Scientist: I'm looking at a helical surface on the target, the C-terminal domain of an ABC transporter from Tepidimonas. It is lined with acidic residues, with some greasy and aromatic ones between them, and a nanobody covers it. Residues are numbered straight along each chain as shown, not by an antibody scheme.
The target: TPSHPATDASAALPTPQRRLGYKERRELEALPGRIEALEAEQRTIEAELGNGTLYGRDPQRAQALAERHAAIEVALMEALERWEALDGWAREESRGSR
The starting nanobody: QVQLQESGGGLVQAGGSLRLSCAASGSMDDFYRMGWYRQAPGKEREQVAGILSSGSTHYADSVKGRFTISRDNDTVYLQMNSLKPEDTAVYYCAALLRKGESSLRFESYWGQGTQVTVSS

Computed backbone of the complex, before any changes:
């Protein structure tokens, strides 16, 4: 049974290679753009909430923006986790030539 | 270039606690996310916990309320309480750095893993 305390290069060989399917590879290519779009929306929300006048002028909109901001944080975490997982598998796949 | 080194794994009785550490060597100024994954024998690697550079945290449902991720400078920790035999796995630290401005790039780095074994 491979247990993997990682100080020995031969004992640290990655799990058997899993290959990205075509759909997964397309997803990996698309994730940076999705992350960038979420970040841009987040910056826009932060700017609108940060000037301080919206809470007095339109408190319902301010609350909706705060809720959207929180949802963006969740979406970003999920996209980054997905990207990490897919990129990790892609790098394991490419190391086979050594 | 960033290298990650996990520590803190070991053998523990069910109900016990362990604290994993992941120390980064190299510049982490560009880090965006650090987190923990685990892989049990015969299973695919799964996300356990993550922390963004903003401080936001996220946990897999199976560990919510029992595990806590935290960060101090270039070290991330995973406090694991109320451990169950099902938590037995090799735990991996991962870091995601954001590089470049005009051509957005993400670079991921992975540690070699630390074994956690929870006996019943």
């Amino acid at each position: 049974t491979p247990s993997h305390p990682a100080t020995d290069a031969s004992a640290a060989l990655p799990t058997p290679q899993r290959r990205l399917g075509y759909k997964e590879r397309r997803e990996l290519e698309a994730l940076p753009g999705r992350i960038e779009a979420l970040e841009a929306e987040q910056r826009t929300i932060e700017a609108e909430l940060g000037n301080g006048t919206l809470y007095g002028r339109d408190p319902q909109r301010a609350q909706a923006l705060a809720e959207r901001h929180a949802a963006i944080e969740v979406a970003l975490m999920e996209a980054l986790e997905r990207w990490e997982a897919l990129d990790g598998w892609a790098r394991e796949e490419s190391r086979g030539s050594r | 270039q960033v290298q990650l080194q996990e520590s803190g794994g070991g053998l523990v009785q069910a109900g016990g606690s362990l604290r994993l550490s992941c120390a980064a060597s190299g510049s982490m100024d560009d880090f965006y996310r650090m987190g923990w994954y685990r892989q049990a024998p015969g299973k695919e690697r799964e996300q356990v916990a993550g922390i963004l550079s903003s401080g936001s945290t996220h946990y897999a449902d199976s560990v919510k309320g029992r595990f806590t991720i935290s960060r101090d400078n270039d070290t991330v920790y995973l406090q694991m309480n109320s451990l169950k035999p099902e938590d037995t796995a090799v735990y991996y630290c991962a870091a995601l750095l954001r590089k470049g401005e005009s051509s957005l790039r993400f670079e991921s780095y992975w540690g070699q893993g630390t074994q956690v074994t929870v006996s019943s």
What holds the two together?

Colleague: Everything here, structures and binding outcomes alike, is computed, not measured in a laboratory. In the starting model, the nanobody's Arg33 forms salt bridges with the target's Glu81 and Glu84, and its Arg98 pairs with the target's Glu39. Binder residues Leu96 and Phe106 lie against the target's Leu80 and Trp83, while Leu52 covers its Met77. Ser54 and Ser56 hydrogen-bond to the target's Glu73. This is the first template, and each variant is compared with the best design so far.

Scientist: Take Y32W/A94R/F106Y/S108Y, one mutation in CDR1 and three in CDR3. Stronger binder, weaker binder, or no change?

Colleague: Weaker binder, by a large predicted margin, so the template stays. In it, Tyr32 hydrogen-bonds to the target's Glu39 and Phe106 packs against Ile35, Leu80 and Trp83. Ser108 bonds to Asp87 and Arg91, while Ala94 is only marginally near Glu84. The model finds no dependable arrangement for the variant, so its new contacts can't be read, and four mutations together leave no single culprit.

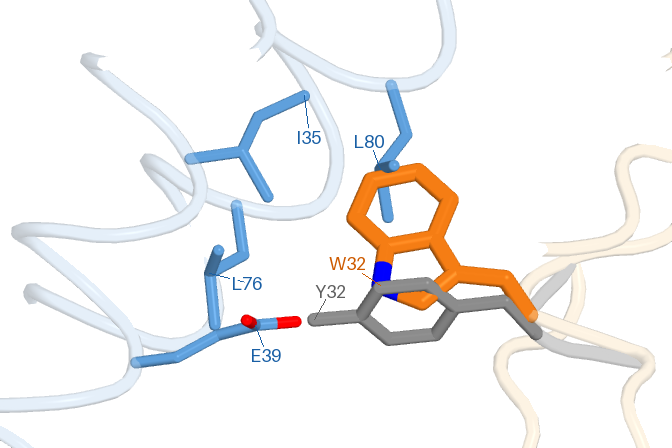
Close-up of the Y32W mutation laid onto the earlier design's pose, with the old side chain gray, the new one orange, and target residues Ile35, Glu39, Leu76 and Leu80 blue. Dashes in these pictures mark polar contacts in a single prediction; the text follows the consensus of the predictions, so the two can differ.

Scientist: Next is R33M, alone in CDR1. What is your best estimate: does it strengthen, weaken or preserve binding?

Colleague: It weakens binding, by this estimate, and severely. The template is unchanged. Arg33 packs on the target's Met77 and Leu80 and forms salt bridges with Glu81 and Glu84. Methionine is greasy enough for the first pair but carries no charge for the second, which is probably what costs the variant a trustworthy pose.

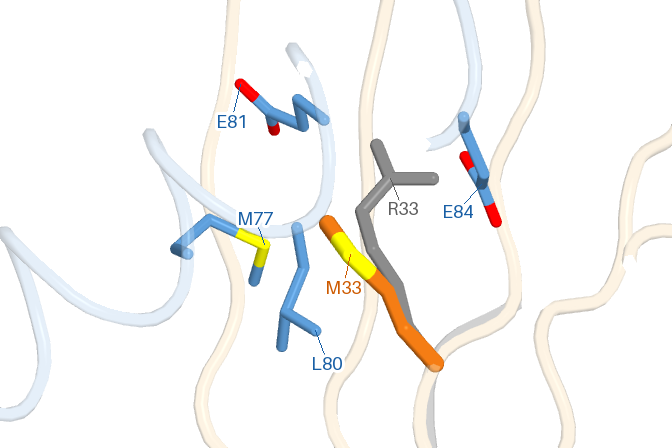
Close-up of the R33M mutation laid onto the earlier design's pose, with target residues Met77, Leu80, Glu81 and Glu84.

Scientist: Real talk, is L52G, in CDR2, bad news for binding?

Colleague: Yes, predicted binding suffers badly, and the template holds. Leu52 rests on the target's Met77. Glycine has no side chain to put there, so the lost greasy contact is a likely reason that the model no longer settles on a pose.

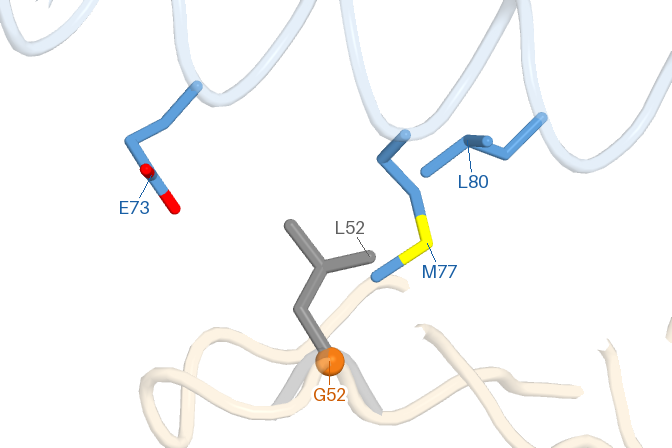
Close-up of the L52G mutation laid onto the earlier design's pose, with target residues Glu73, Met77 and Leu80.

Scientist: Does H58K, also in CDR2, hurt or help the binder?

Colleague: It helps, according to the prediction, and becomes the new template. His58 packs on the target's Met77 and hydrogen-bonds to Glu81. Lys58 keeps the Met77 contact and makes a salt bridge with Glu81. A firmly positive side chain plausibly suits that acidic residue better. Nearby, Ala94 now packs on Glu84 and Ala95 gives it a backbone hydrogen bond, though Arg33 loses some packing there.

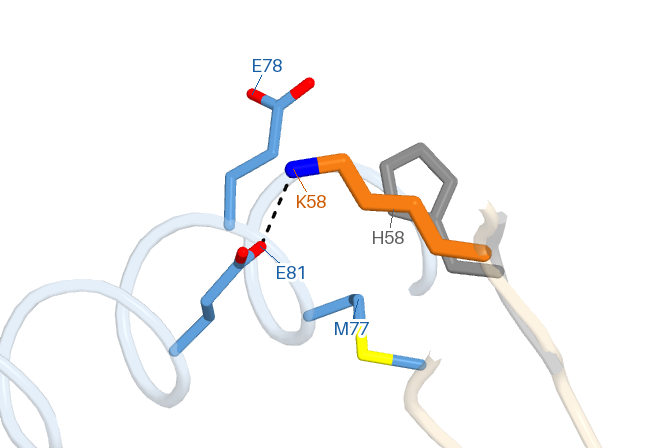
Close-up of the H58K mutation, with target residues Met77, Glu78 and Glu81.

Scientist: With Lys58 in place, does binding get worse or better with L52I?

Colleague: Worse, most likely, by a plain margin, so the variant is dropped. Leu52 touches the target's Met77, and Ile52 touches both Met77 and Glu73. Ser56 also gains packing on Glu73, while Arg33 loses its packing on Met77. That loss may matter, but the contacts don't clearly explain the result.

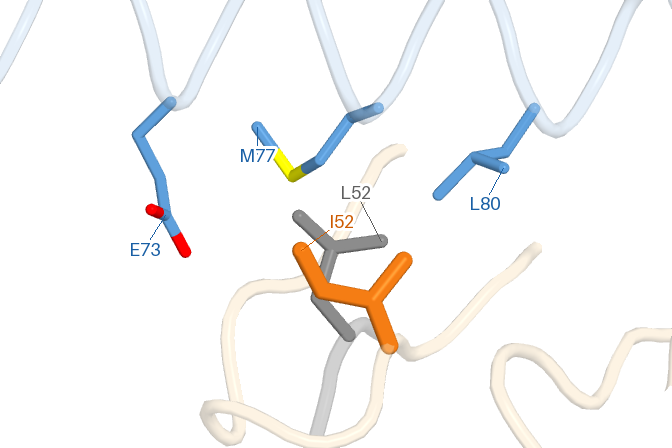
Close-up of the L52I mutation, with target residues Glu73, Met77 and Leu80.

Scientist: How does L104A, in CDR3, compare with the template in affinity?

Colleague: It is predicted to match the template closely, so nothing is carried forward. Leu104 sits at the edge of the interface, with only slight contact to the target's Pro32 and Glu36. Ala104 packs on Glu36. Leucine's extra bulk seems to contribute little in this pose.

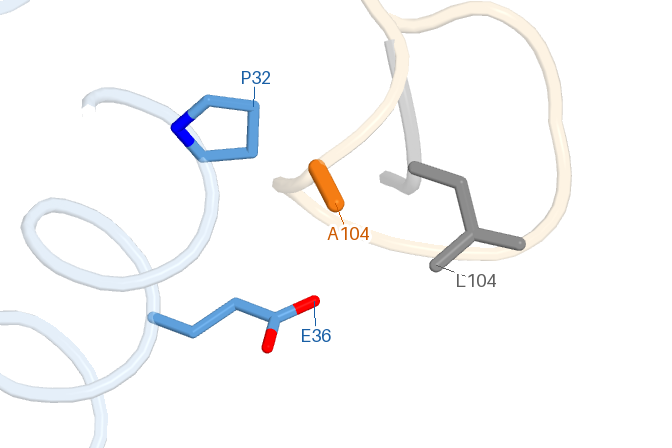
Close-up of the L104A mutation, with target residues Pro32 and Glu36.

Scientist: Now Y32F/K58L/A94P/L96V, spread over all three CDRs. Which bin: stronger, weaker or no change?

Colleague: Weaker binder, the model predicts, and the template stays. Phe32 packs on the target's Ile35, Glu39 and Leu80 but gives up tyrosine's hydrogen bond to Glu39. Leu58 still covers Met77 but has no charge for Glu81, a plausible part of the loss. Pro94 keeps its contact with Glu84, and Val96 touches Trp83 and Glu84 where Leu96 touches Leu80 and Trp83. The four effects can't be separated.

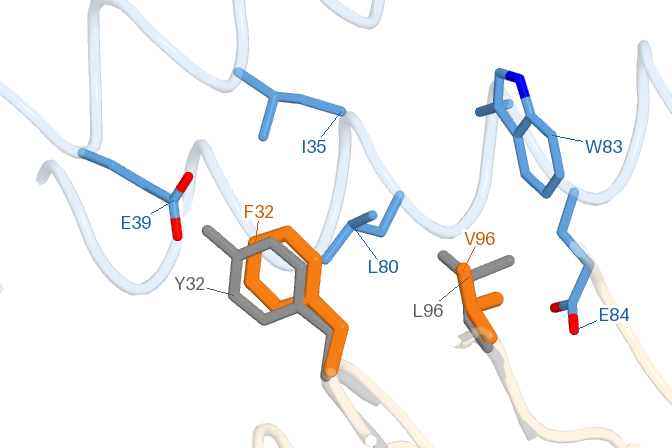
Close-up of the Y32F and L96V mutations, with the old binder laid onto the new pose and target residues Ile35, Glu39, Leu80, Trp83 and Glu84.

Scientist: And R33K/G50I/I51V/E107M: does it strengthen, weaken or preserve binding?

Colleague: It weakens binding greatly, by this estimate, so the template remains. Arg33 packs on the target's Met77, Leu80 and Glu81 and pairs with Glu84. Gly50 and Ile51 only graze Met77, and Glu107 forms a salt bridge with the target's Arg91. Methionine can't keep that last pairing, which may contribute, but no reliable pose emerges and the mutations arrive together.

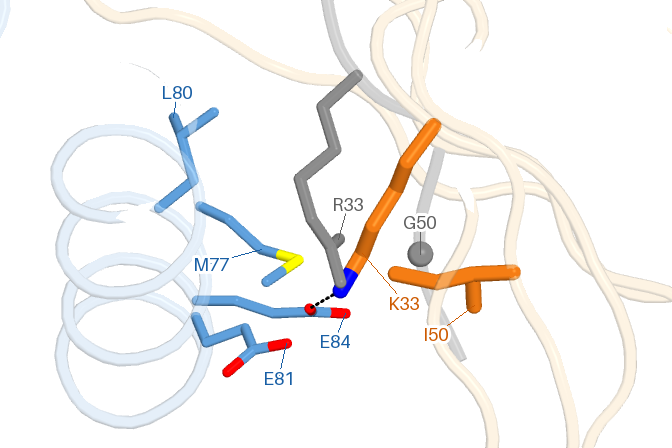
Close-up of the R33K and G50I mutations, with target residues Met77, Leu80, Glu81 and Glu84.

Scientist: Is R33K/F106I bad news for binding?

Colleague: No, good news: predicted binding rises, and this is the new template. Lys33 keeps all of Arg33's contacts, including the salt bridge with the target's Glu84, as its positive charge would allow. Ile106 holds on to Trp83 but leaves Ile35 and Leu80. The pose shifts, and Leu104 now packs on Ile35 and makes a backbone hydrogen bond to Glu36. Tyr32 loses packing on Glu39, and the binder's Glu44 loses a salt bridge with the target's Arg18. Credit can't be divided between the two mutations.

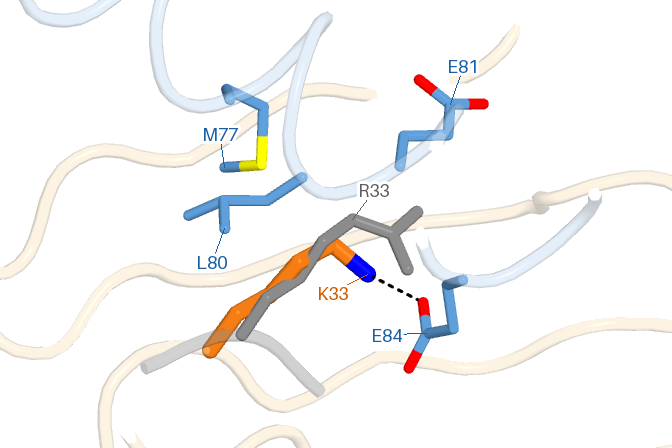
Close-up of the R33K mutation, with target residues Met77, Leu80, Glu81 and Glu84.

Scientist: On that template, does L96V hurt or help?

Colleague: Neither, by the prediction, and the template stays. Leu96 packs on the target's Leu80, Trp83 and Glu84; the smaller Val96 keeps the last two. Tyr32 gains packing on Ile35 and Glu39, while Leu104 loses its backbone hydrogen bond to Glu36. These gains and losses may roughly cancel.

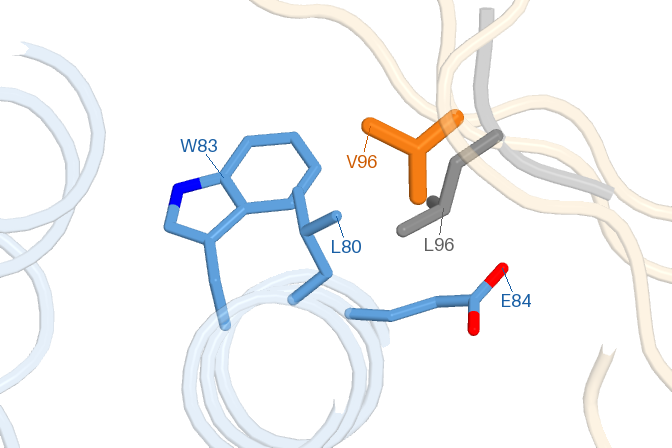
Close-up of the L96V mutation, with target residues Leu80, Trp83 and Glu84.

Scientist: Does binding get worse or better with S56F/K58H/L96D/I106M?

Colleague: Much worse, most likely, and the template is kept. Ser56 hydrogen-bonds to the target's Glu73, Lys58 pairs with Glu81, Leu96 lies on Leu80, Trp83 and Glu84, and Ile106 packs on Trp83. Asp96 would bring negative charge towards Glu84, a plausible problem. Still, the model gives no usable pose, and the blame can't be assigned.

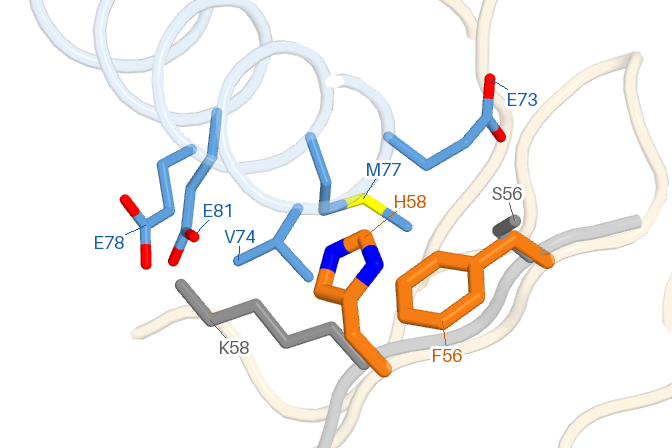
Close-up of the S56F and K58H mutations laid onto the earlier design's pose, with target residues Glu73, Val74, Met77, Glu78 and Glu81.

Scientist: How does L96F, on its own, compare with the template?

Colleague: It falls far short in predicted affinity, so Leu96 stays. Phe96 touches only the target's Glu84, losing Leu80 and Trp83. The pose shifts, and Tyr32 loses its hydrogen bond to Glu39. The larger ring probably fits poorly among these particular neighbours.

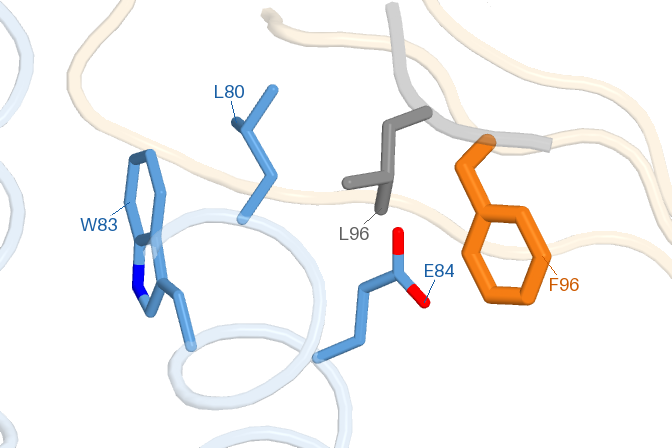
Close-up of the L96F mutation, with target residues Leu80, Trp83 and Glu84.

Scientist: Consider Y32D/G50L/L52F/S108Q. Stronger, weaker or no change?

Colleague: Weaker binder, with a large predicted drop; the template stands. Tyr32 hydrogen-bonds to the target's Glu39 and packs on Leu80, where a negative aspartate is likely unwelcome. Leu52 packs on Met77, Gly50 is barely in reach of it, and Ser108 bonds to Asp87 and Arg91. No pose is dependable enough to show which mutation does the damage.

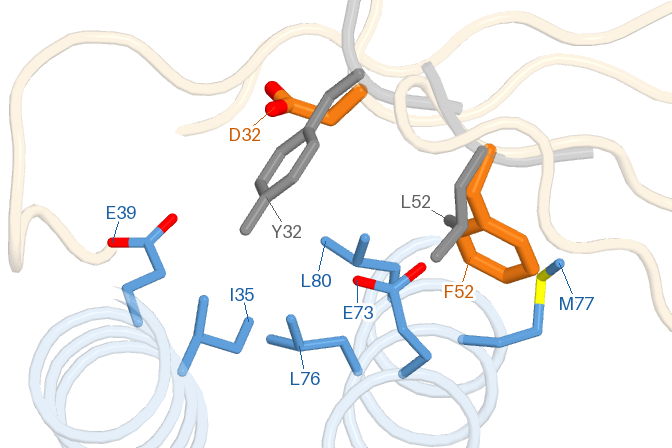
Close-up of the L52F and Y32D mutations laid onto the earlier design's pose, with target residues Ile35, Glu39, Glu73, Leu76, Met77 and Leu80.

Scientist: What about Y32L/S56G/L96F/L104P: does it strengthen, weaken or preserve binding?

Colleague: It strengthens binding, by this estimate, and becomes the new template. Leu32 trades the hydrogen bond to the target's Glu39 for packing on Ile35, Glu39 and Leu80. Gly56 reaches Glu73 through its backbone instead of a side chain. Phe96 keeps Trp83 and Glu84, and Pro104 keeps Pro32 and Glu36 but loses Ile35 and a backbone hydrogen bond. In the shifted pose, Leu52 also reaches Glu73 and Leu76. The added greasy packing may help, though no one mutation earns the credit.

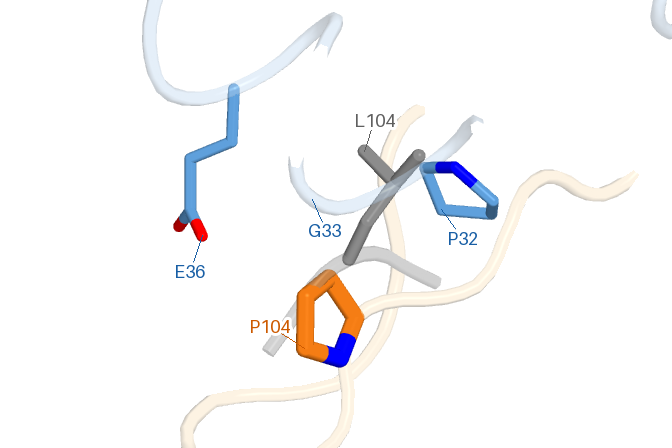
Close-up of the L104P mutation, with the old binder laid onto the new pose and target residues Pro32, Gly33 and Glu36.

Scientist: Is G50D/G55W/P104A/R105F bad news on this new template?

Colleague: Yes, predicted binding suffers heavily, and the template stays. Asp50 packs on the target's Met77 but puts a negative charge near Glu81, a likely source of repulsion. Trp55 adds almost nothing at Glu73, Ala104 retains only a trace of proline's contact with Pro32, and Phe105 does no more there than Arg105. Lys33 also loses Met77. The separate contributions remain unknown.

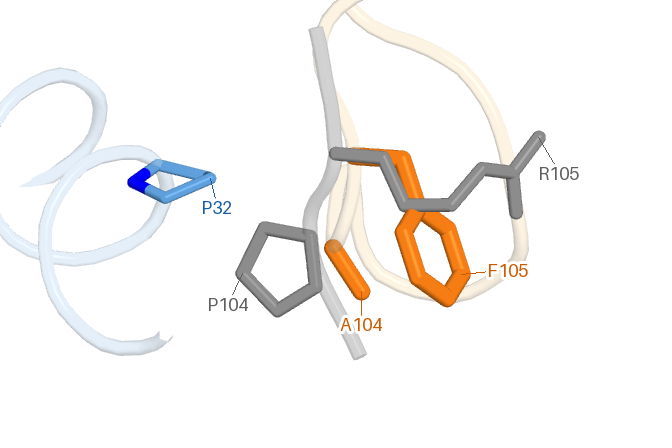
Close-up of the P104A and R105F mutations, with the old binder laid onto the new pose and target residue Pro32.

Scientist: Does I106V hurt or help?

Colleague: Neither, on the model's estimate, so Ile106 stays. Both side chains pack on the target's Pro32 and Trp83. They are similar in size and greasiness, which fits the level result.

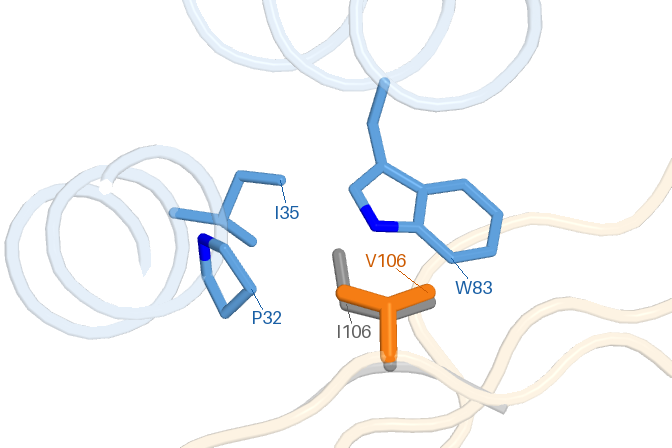
Close-up of the I106V mutation, with the old binder laid onto the new pose and target residues Pro32, Ile35 and Trp83.

Scientist: Does binding get worse or better with R98K?

Colleague: Most likely neither, and the template is unchanged. Arginine and lysine both form the salt bridge with the target's Glu39, and both sit near its like-charged Arg43. Positive charge appears to be what counts here.

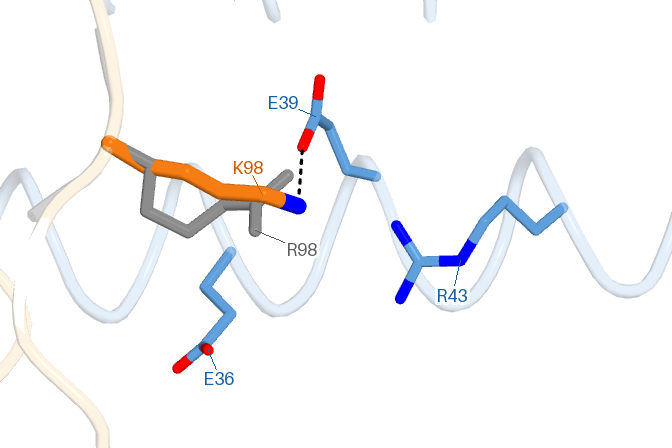
Close-up of the R98K mutation, with target residues Glu36, Glu39 and Arg43.

Scientist: How does F96V/I106L compare with the template?

Colleague: It falls plainly short in predicted affinity and is not kept. Val96 packs on the target's Trp83 and Glu84, as Phe96 does, and adds Leu80. Leu106 keeps Pro32 and Trp83. But the pose shifts: Leu32 loses Ile35 and Glu39, and Leu52 loses Leu76. That lost packing may outweigh the gains, with the two mutations' shares unresolved.

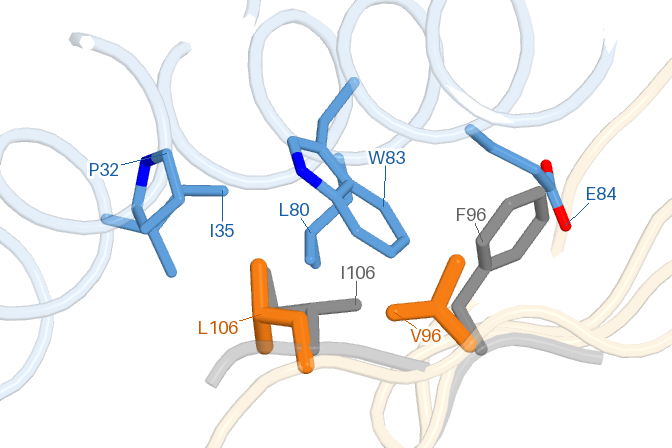
Close-up of the I106L and F96V mutations, with the old binder laid onto the new pose and target residues Pro32, Ile35, Leu80, Trp83 and Glu84.

Scientist: And L52I on the present template: stronger, weaker or no change?

Colleague: No change, the model predicts, so Leu52 stays. Either residue packs on the target's Glu73, Leu76 and Met77. Leu32 loses packing on Glu39 and Gly56 loses its backbone hydrogen bond to Glu73, yet the outcome barely moves. The preserved greasy contact may be what matters most.

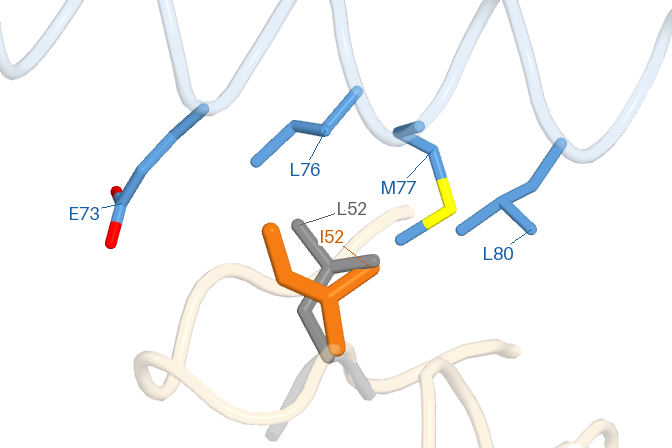
Close-up of the L52I mutation, with the old binder laid onto the new pose and target residues Glu73, Leu76, Met77 and Leu80.

Scientist: Which design comes out on top, then?

Colleague: The one carrying Y32L/R33K/S56G/H58K/L96F/L104P/F106I, predicted to bind far better than the starting nanobody.
The final sequence: QVQLQESGGGLVQAGGSLRLSCAASGSMDDFLKMGWYRQAPGKEREQVAGILSSGGTKYADSVKGRFTISRDNDTVYLQMNSLKPEDTAVYYCAAFLRKGESSPRIESYWGQGTQVTVSS

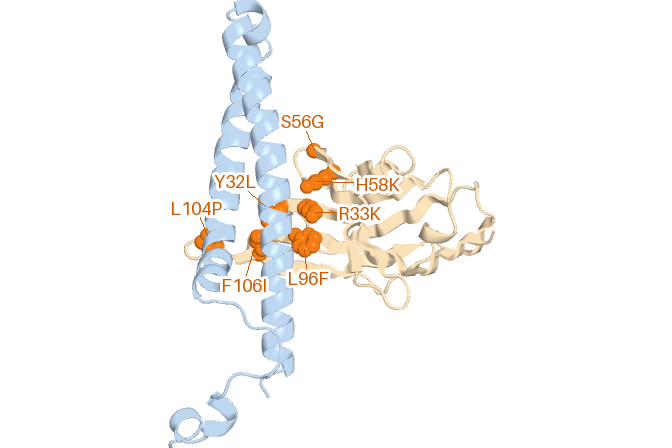
The whole final complex, target pale blue and binder pale orange, with the side chains that differ from the start as orange spheres.

Scientist: So what does this target want from a binder?

Colleague: The predictions favor positive charge at three binder positions: 33 facing the target's Glu84, 58 facing Glu81, and 98 facing Glu39. Lysine serves at all three, and arginine does equally well at 98. Position 52 needs a greasy side chain over Met77; leucine is the safe choice, isoleucine depends on the template, and glycine fares badly.

Position 32 can be leucine, packing on Ile35 and Leu80, and position 106 takes isoleucine or valine against Trp83. Position 96 depends on its neighbours: phenylalanine fails alone but belongs to the best combination. Position 104 tolerates change, with proline part of that same combination.

Avoid removing the charge at 33 or the side chain at 52. Be wary of acidic residues at 32, 50 or 96, close to the target's glutamates, though those warnings come from grouped mutations and stay tentative.